# Shaping a minibinder against a PaaI family thioesterase

The binder covers a loop-rich surface of a PaaI family thioesterase from Xanthobacter. Nonpolar side chains from loops, a strand and a helix lie among charged residues and exposed backbone, with the target's C-terminal stretch alongside.

Target sequence: MAPQLPAPPNGYEPLFAGHLGFSGLTGPYFVRMGEGAPVLGFRVEERHLNPSGVCHGGALAAFADYLAVIVRHVAGATDFSTPTVTLSIDYLAPVPLGSWVELNGRLLRRTKSLLFGDGIMQVDGAVVTRVDAIFTLGRPRADLGFDIPPGVVSAV

Starting binder, 79 residues: GISRKKFKSIAYFVLTEEFGMSGKKAKKFIKYLFKNADVDLPNQDEISDDDIKKLFSNQKSKNAQEAKERIIRLARAAS

Computed backbone of the complex, before any changes:
């Protein structure tokens, strides 16, 4: 019987992406609010493997697109829609089954219409993937009706 | 605990990124929490789980309670 894969490291919580569909298929992904920007993580499971038995580059790419979460946070744009324009990935080392992959990222520049970011993925402190990305800085996301109880504004 | 600045950062992340609140409403809501809470944050910049619960003491909606619990869980990672 294959052992169950370890739980996420301490401090990681499920990334509250809701029912975005694709992330339910490629994840699950996790977030830890570190000292600075959020750090993202996921566990490489059998469904992520290529025929050689290491994490598929496409699975790493799906995770890499979540650099947007980190970049939005650093930019103060977490209320914006930021569709990806460019995602460039360098695969530097194989990522074995069971690896906990951490994505650290940074905002390089915010313009009126674009966010530029980069990041690295690490396994046990070793860099395994490099990511560069450009996101559109679109309109604020539609207010989904997360209602504060009636009267909250007047009570303030 | 976490600093007041870190709390506001985590709260804003939860309210906007995760719960879909507009940035304007989220900033106003966070400001309201501090103005109307039964908590006097006595010192330093440390906010505990109990302080977060007190900040939300007048927020009874399901969404506000879910946001509170989410903020607490993320704040533990940041402390």
């Amino acid at each position: 019987m294959a052992p169950q894969l370890p739980a996420p490291p301490n401090g990681y919580e499920p990334l509250f992406a809701g029912h975005l569909g694709f992330s339910g298929l490629t994840g699950p992904y996790f977030v830890r609010m570190g000292e600075g920007a959020p750090v993202l993580g996921f566990r490489v499971e059998e469904r992520h493997l290529n025929p050689s038995g290491v994490c598929h580059g496409g699975a790493l790419a799906a995770f890499a697109d979540y650099l947007a979460v980190i970049v939005r946070h650093v930019a103060g744009a977490t209320d914006f829609s930021t569709p990806t324009v460019t995602l460039s990935i360098d695969y530097l080392a194989p990522v074995p089954l069971g690896s906990w992959v951490e994505l650290n990222g940074r905002l390089l520049r915010r313009t009126k219409s674009l966010l530029f970011g980069d990041g690295i993925m690490q396994v046990d402190g070793a860099v395994v993937t490099r990511v560069d990305a450009i996101f559109t800085l679109g309109r604020p996301r539609a207010d989904l009706g997360f209602d504060i109880p009636p009267g909250v504004v007047s009570a303030v | 605990g976490i600093s007041r600045k870190k709390f506001k950062s985590i709260a804003y992340f939860v309210l906007t990124e995760e719960f879909g609140m507009s940035g304007k409403k989220a900033k106003k809501f966070i400001k309201y929490l501090f103005k109307n809470a039964d908590v006097d944050l006595p010192n330093q910049d440390e906010i505990s789980d109990d302080d977060i619960k007190k900040l939300f003491s007048n927020q009874k909606s399901k969404n506000a309670q879910e946001a509170k619990e989410r903020i607490i869980r993320l704040a533990r990672a940041a402390s």

All structures and outcomes are computed rather than measured: each change in binding reflects how a structure prediction model scores the interface. Every mutant is built on the best design so far and compared with it.

## The nonpolar patch and neighboring loops

What happens with lysine in place of binder Ser9 and phenylalanine in place of Leu74?

Prediction: The mutant ranks far worse and is dropped. Originally, Ser9 in helix 1 hydrogen-bonds to target His73, and Leu74 in helix 4 rests against target Glu13 and Met33. The mutant cannot be placed reliably, so contacts cannot explain the loss.

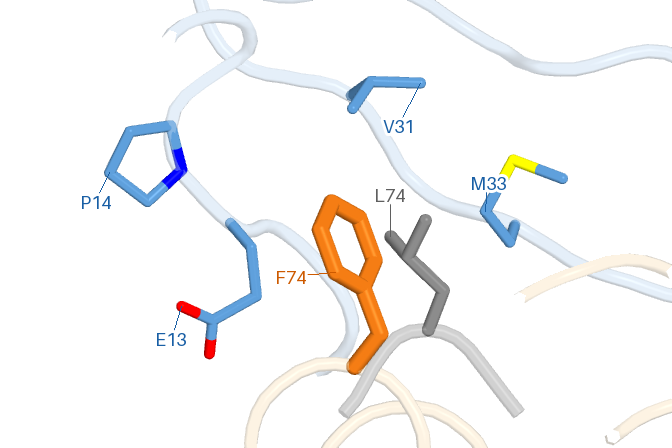
Phenylalanine (orange) in place of Leu74 (gray), with target Glu13, Val31 and Met33 (blue). Dashes in these pictures mark polar contacts in a single prediction; the description keeps to bonds found in a majority of the models.

How does the binder fare with isoleucine in place of Tyr32 and valine in place of Arg70?

Prediction: The pair is expected to reduce affinity and is not kept. Neither residue at position 32 holds a steady contact. Arg70 hydrogen-bonds to the backbone of target Pro14 and leans on target Phe16. The short valine does neither, a plausible cause.

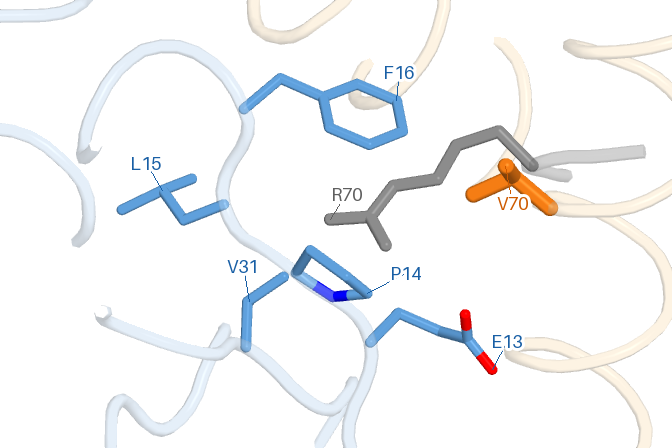
Valine in place of Arg70, with target Pro14 and Phe16.

What does histidine in place of Tyr12 do in helix 1?

Prediction: The ranking is about the same, so tyrosine stays. Tyrosine only grazes target Thr78 and Asp79, whereas histidine sits against Thr78 and hydrogen-bonds to it. Binder Thr16 loses its own bond to that threonine, perhaps cancelling the gain.

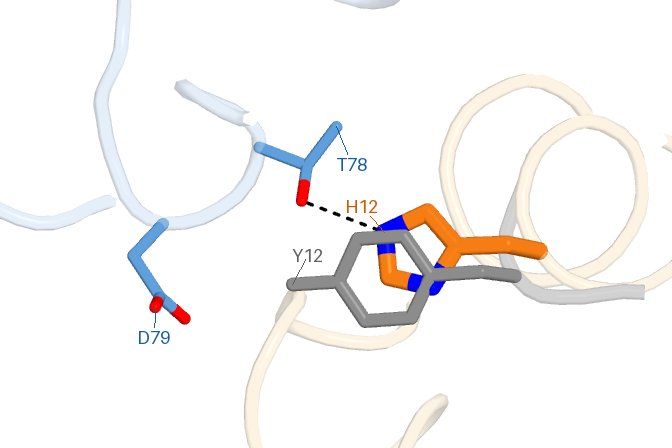
Histidine in place of Tyr12, with target Thr78 and Asp79.

What if leucine in place of Lys6 accompanies histidine in place of Tyr12?

Prediction: This mutant is superior by the score, and both substitutions carry forward. Position 6 trades hydrogen bonds to the backbone of target Gly34 and Glu35 for nonpolar contact with Gly34, while His12 again bonds to target Thr78. Since histidine alone is neutral, leucine appears to make the difference, perhaps by fitting against the exposed glycine.

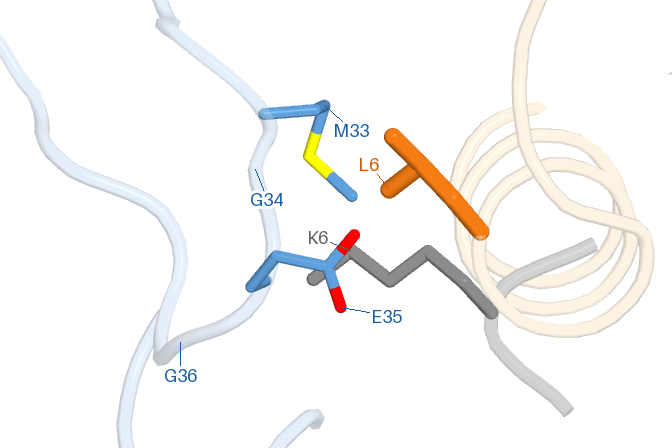
Leucine in place of Lys6, with target Gly34 and Glu35.

## The C-terminal stretch and interface rim

What follows from valine in place of both Gly20 and Ala78 in the binder?

Prediction: Expected affinity is essentially unchanged, and neither is kept. Loop residue Val20 retains the backbone bond to target Leu144, nestles against it and adds a backbone bond to target Gly145. Binder position 78 goes from brushing target Met33 to touching target Gly11. Extra contacts need not improve a design.

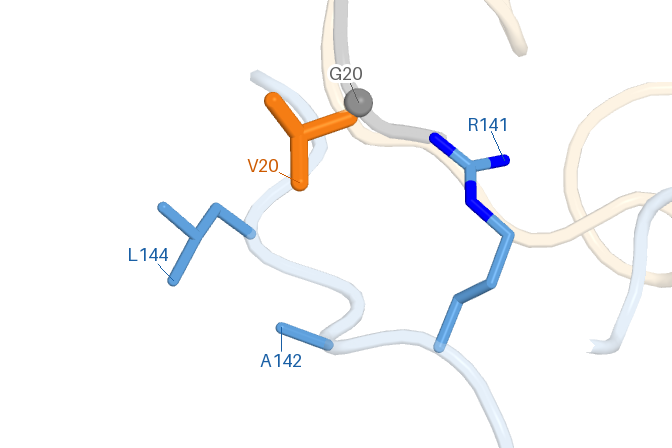
Valine in place of Gly20, with target Arg141, Ala142 and Leu144.

How does helix 2 respond to glutamate in place of Lys25 and methionine in place of Phe29?

Prediction: The mutant ranks about level and is set aside. A salt bridge to target Asp143 gives way to neighboring negative charges, while methionine preserves contact with target Phe146. That bridge seems to matter little.

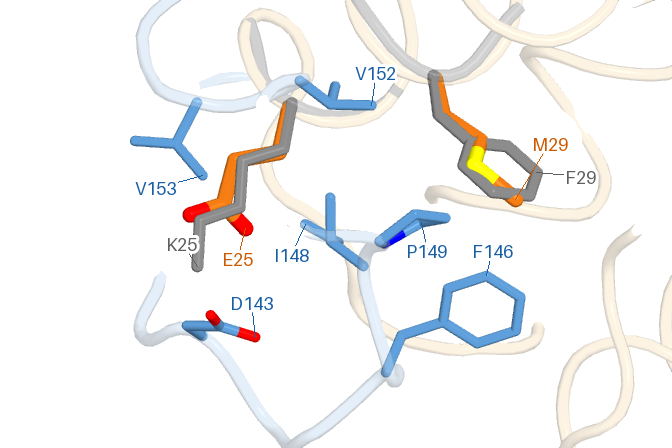
Glutamate in place of Lys25 and methionine in place of Phe29, with target Asp143 and Phe146.

What about lysine in place of Glu18, in helix 1?

Prediction: The score hardly moves, and glutamate stays. Its contact with target Phe16 becomes a glancing one with lysine, and binder Arg70 loses its bond to target Pro14. Either charge appears tolerable here.

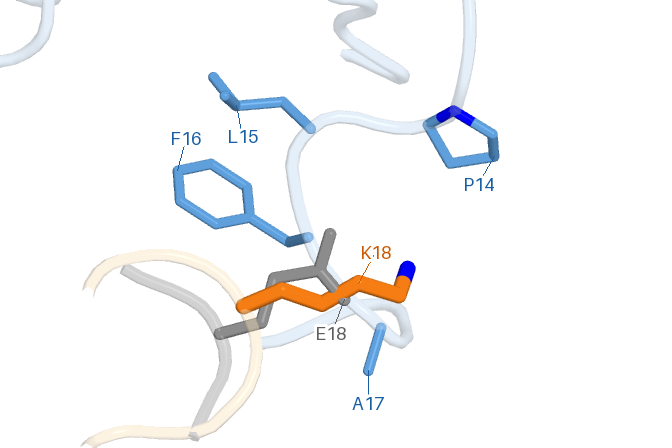
Lysine in place of Glu18, with target Pro14, Phe16 and Ala17.

What does serine in place of Ala64 do in helix 4?

Prediction: It is expected to reduce affinity sharply and is rejected. Both residues only skim target Phe146, though binder Gly23 loses a backbone bond to target Thr78. The local contacts do not explain so large a drop.

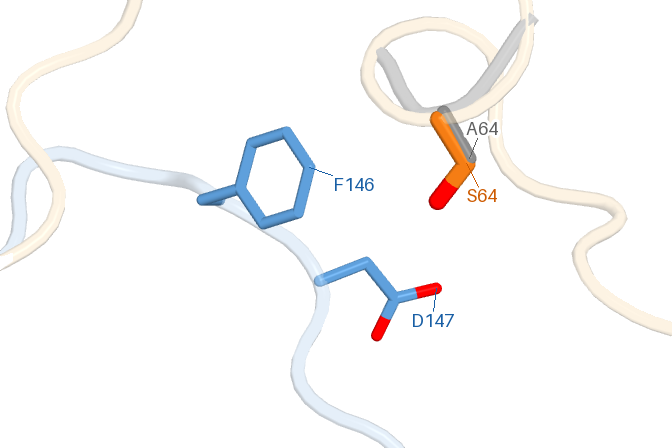
Serine in place of Ala64, with target Phe146 and Asp147.

How does alanine in place of Tyr32 compare?

Prediction: It ranks about the same and is not adopted. In the best design so far, this helix 2 tyrosine lies against target Pro149 and Val152. Alanine loses that contact, but binder Asn63 gains a bond to the backbone of target Ile148, possibly compensating.

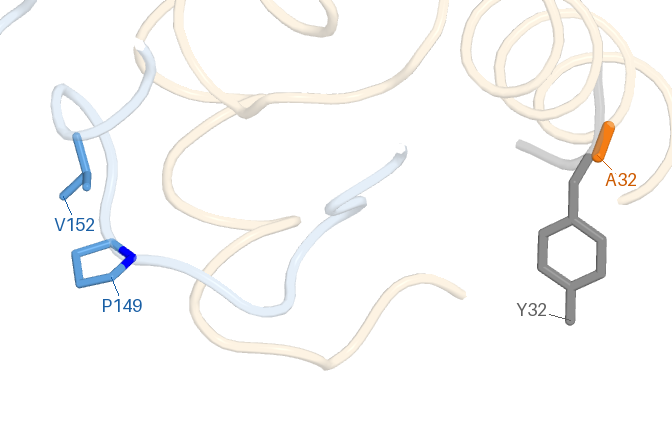
Alanine in place of Tyr32, with target Pro149 and Val152.

What comes of tryptophan in place of Leu6 and aspartate in place of Ser22?

Prediction: The pair is far inferior by the score and is discarded. Tryptophan covers target Gly34 and Glu35, while binder Phe13 loses touch with target Leu15 and Val31. Loop position 22 gives up hydrogen bonds to target Asp143 and brings a negative charge near target Asp79. Bulk, repulsion or both could be responsible.

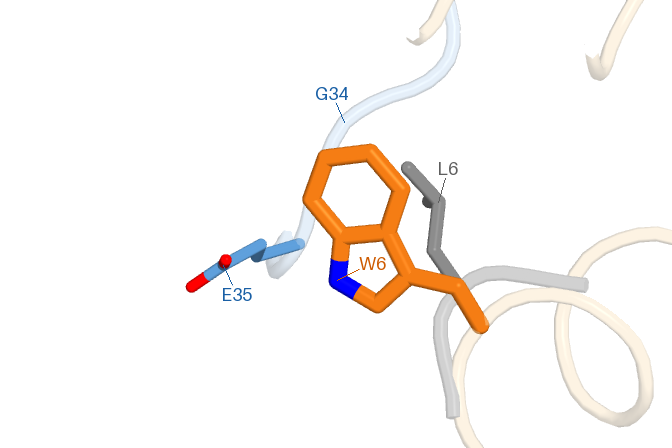
Tryptophan in place of Leu6, with target Gly34 and Glu35.

And proline in place of Ala64?

Prediction: This ranks far worse, so alanine, with its faint contact to target Phe146, remains. No dependable binding arrangement emerges. Proline lacks a backbone amide hydrogen and may disrupt helix 4.

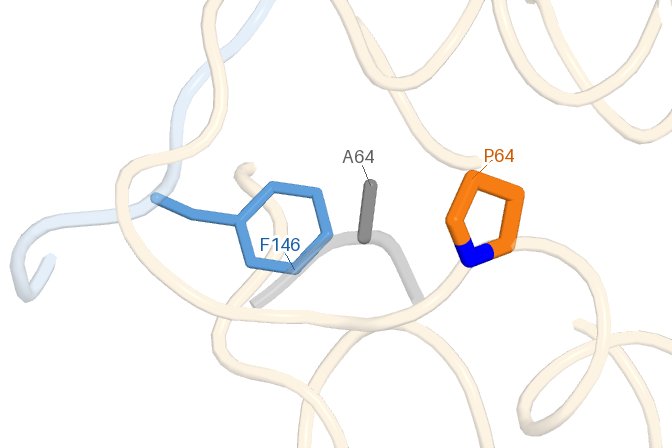
Proline in place of Ala64, overlaid on the earlier design's pose, with target Phe146.

What happens with lysine in place of Leu6 and leucine in place of Lys25?

Prediction: The mutant is inferior by the score and is dropped. Lys6 forms a salt bridge with target Glu35 instead of resting on target Gly34. Leu25 still touches target Asp143 and Ile148 but cannot form a bridge. The result fits a preference for Leu6, though neither substitution is isolated.

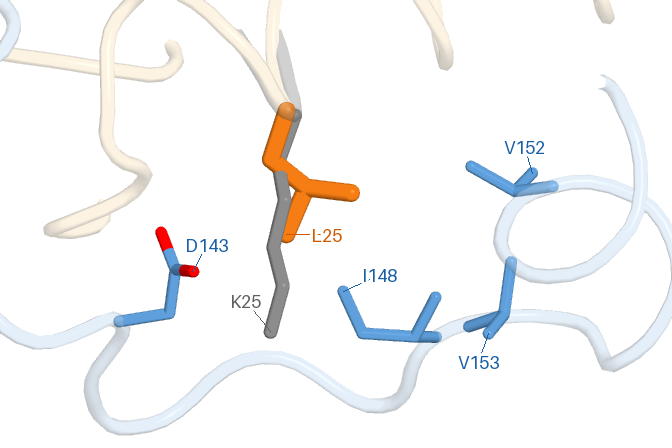
Leucine in place of Lys25, with target Asp143 and Ile148.

How do serine in place of Leu6 and aspartate in place of Glu17 fare?

Prediction: Together they are expected to reduce affinity, and neither is kept. Serine exchanges contact with target Gly34 for a hydrogen bond to the backbone of target Glu35. Aspartate preserves the salt bridge to target Arg72. Losing leucine may be the cost, but the shorter acid could contribute.

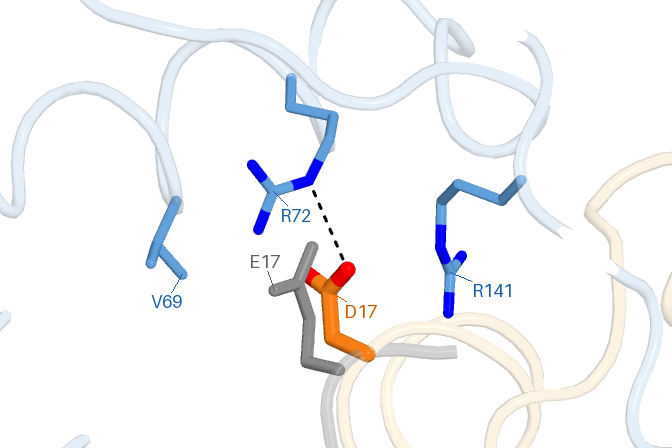
Aspartate in place of Glu17, with target Val69, Arg72 and Arg141.

What about threonine in place of Ala64?

Prediction: It ranks far worse and is rejected. Contact with target Phe146 stays marginal, while hydrogen bonds to target Thr78 and Leu144 disappear elsewhere. Serine, proline and threonine are all larger than alanine and less suited to helices, suggesting that this position supports the binder's shape.

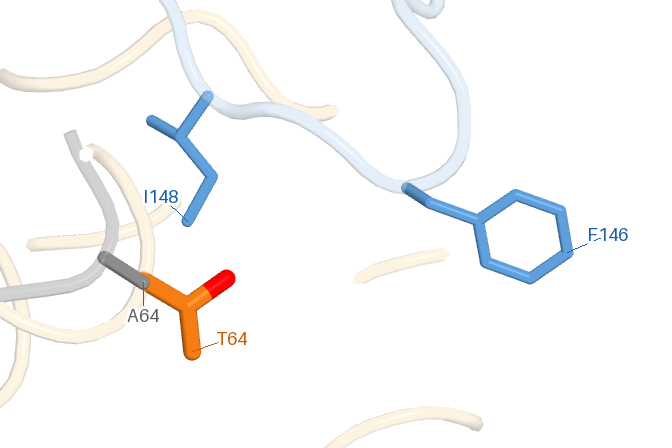
Threonine in place of Ala64, with target Phe146 and Ile148.

## Around target Met33

What does lysine in place of Ser9 do alone?

Prediction: It is expected to enhance affinity and carries forward. Where serine bonds to target His73, lysine stretches along target Met33 and hydrogen-bonds to the backbone of target Gly34, Glu35 and Gly36. Its long chain and amino group seem well matched to this loop. Binder Glu17 now bonds to the histidine.

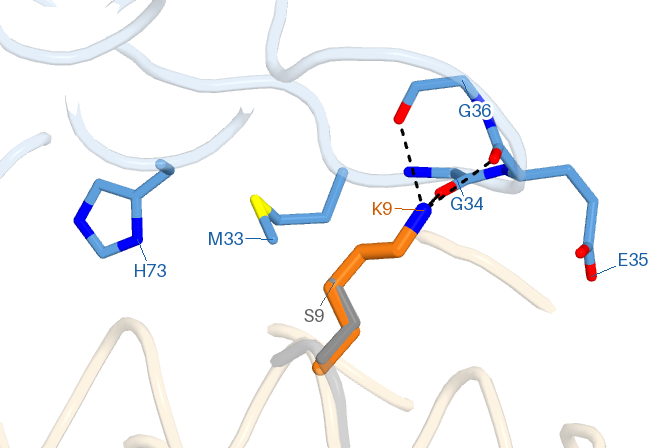
Lysine in place of Ser9, with target Met33 through Gly36 and His73.

What follows from lysine in place of Pro42 and phenylalanine in place of Leu74?

Prediction: The mutant ranks better, and both are kept. Loop position 42 has no lasting target contact either way. Leucine touches target Glu13, while the larger ring also reaches target Val31 and Met33, a plausible but unisolated benefit.

Lys9 and Phe74 rank far worse together in the starting design, so context matters. One possibility is that Lys6 competes there with Lys9 for the same target loop.

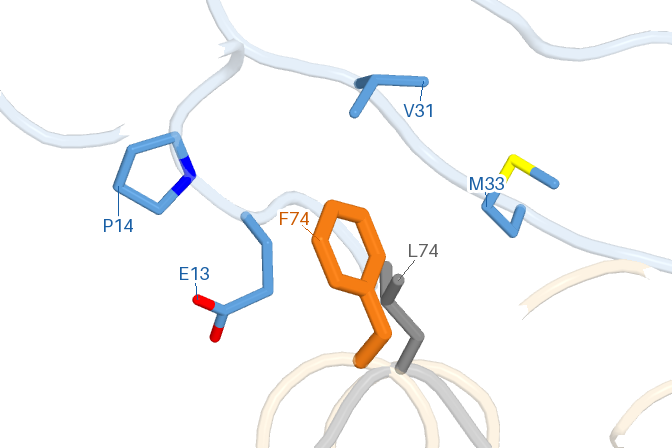
Phenylalanine in place of Leu74, with target Glu13, Val31 and Met33.

How does helix 1 respond to tyrosine in place of Ile10 and glutamine in place of Phe13?

Prediction: The pair is far inferior by the score and is discarded. Ile10 rests on target Met33, and Phe13 sits among target Leu15, Val31, Met33, Val69 and His73. The mutant has no reliable placement. Polar glutamine probably suits this patch poorly, though tyrosine may also crowd it.

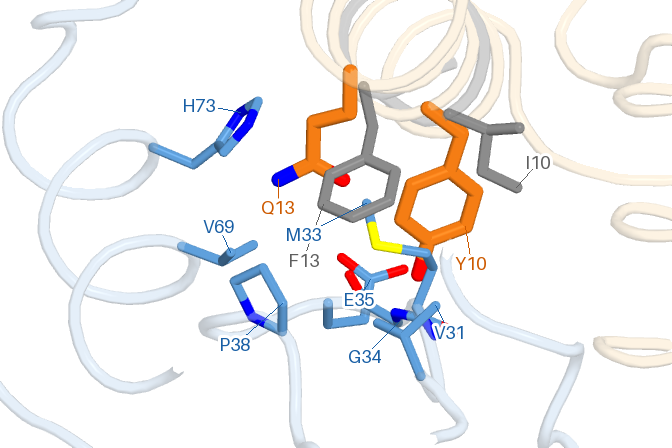
Tyrosine in place of Ile10 and glutamine in place of Phe13, overlaid on the earlier design's pose, with target Val31, Met33, Val69 and His73.

## The whole interface

The best design overall carries Leu6, Lys9, His12, Lys42 and Phe74. It ranks far better than the start, and its interface is predicted with confidence.

Final sequence: GISRKLFKKIAHFVLTEEFGMSGKKAKKFIKYLFKNADVDLKNQDEISDDDIKKLFSNQKSKNAQEAKERIIRFARAAS

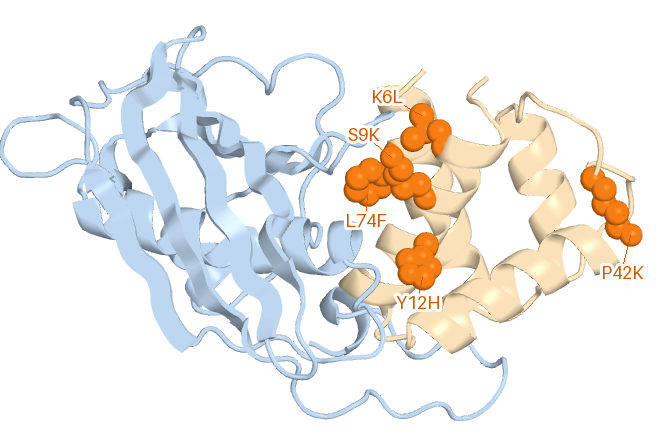
The final complex, with the target pale blue, the binder pale orange and substituted side chains as orange spheres.

The predictions favor covering the target's patch around Val31 and Met33 with nonpolar side chains, here binder Ile10, Phe13 and Phe74. At the adjoining loop they favor leucine at binder position 6, together with a lysine at position 9 that reaches the target's backbone. Polar contacts surround this center: binder His12 meets target Thr78, binder Glu17 meets target Arg72 and His73, and binder Arg70 and Arg73 pair with target Glu13.

Binder positions 18, 20, 25, 29 and 78 appear more forgiving. The predictions argue against replacing the small, helix-friendly Ala64. Less certainly, because the evidence comes from paired substitutions, they also disfavor shortening Arg70, making position 13 polar or putting an acid at position 22 near target Asp79.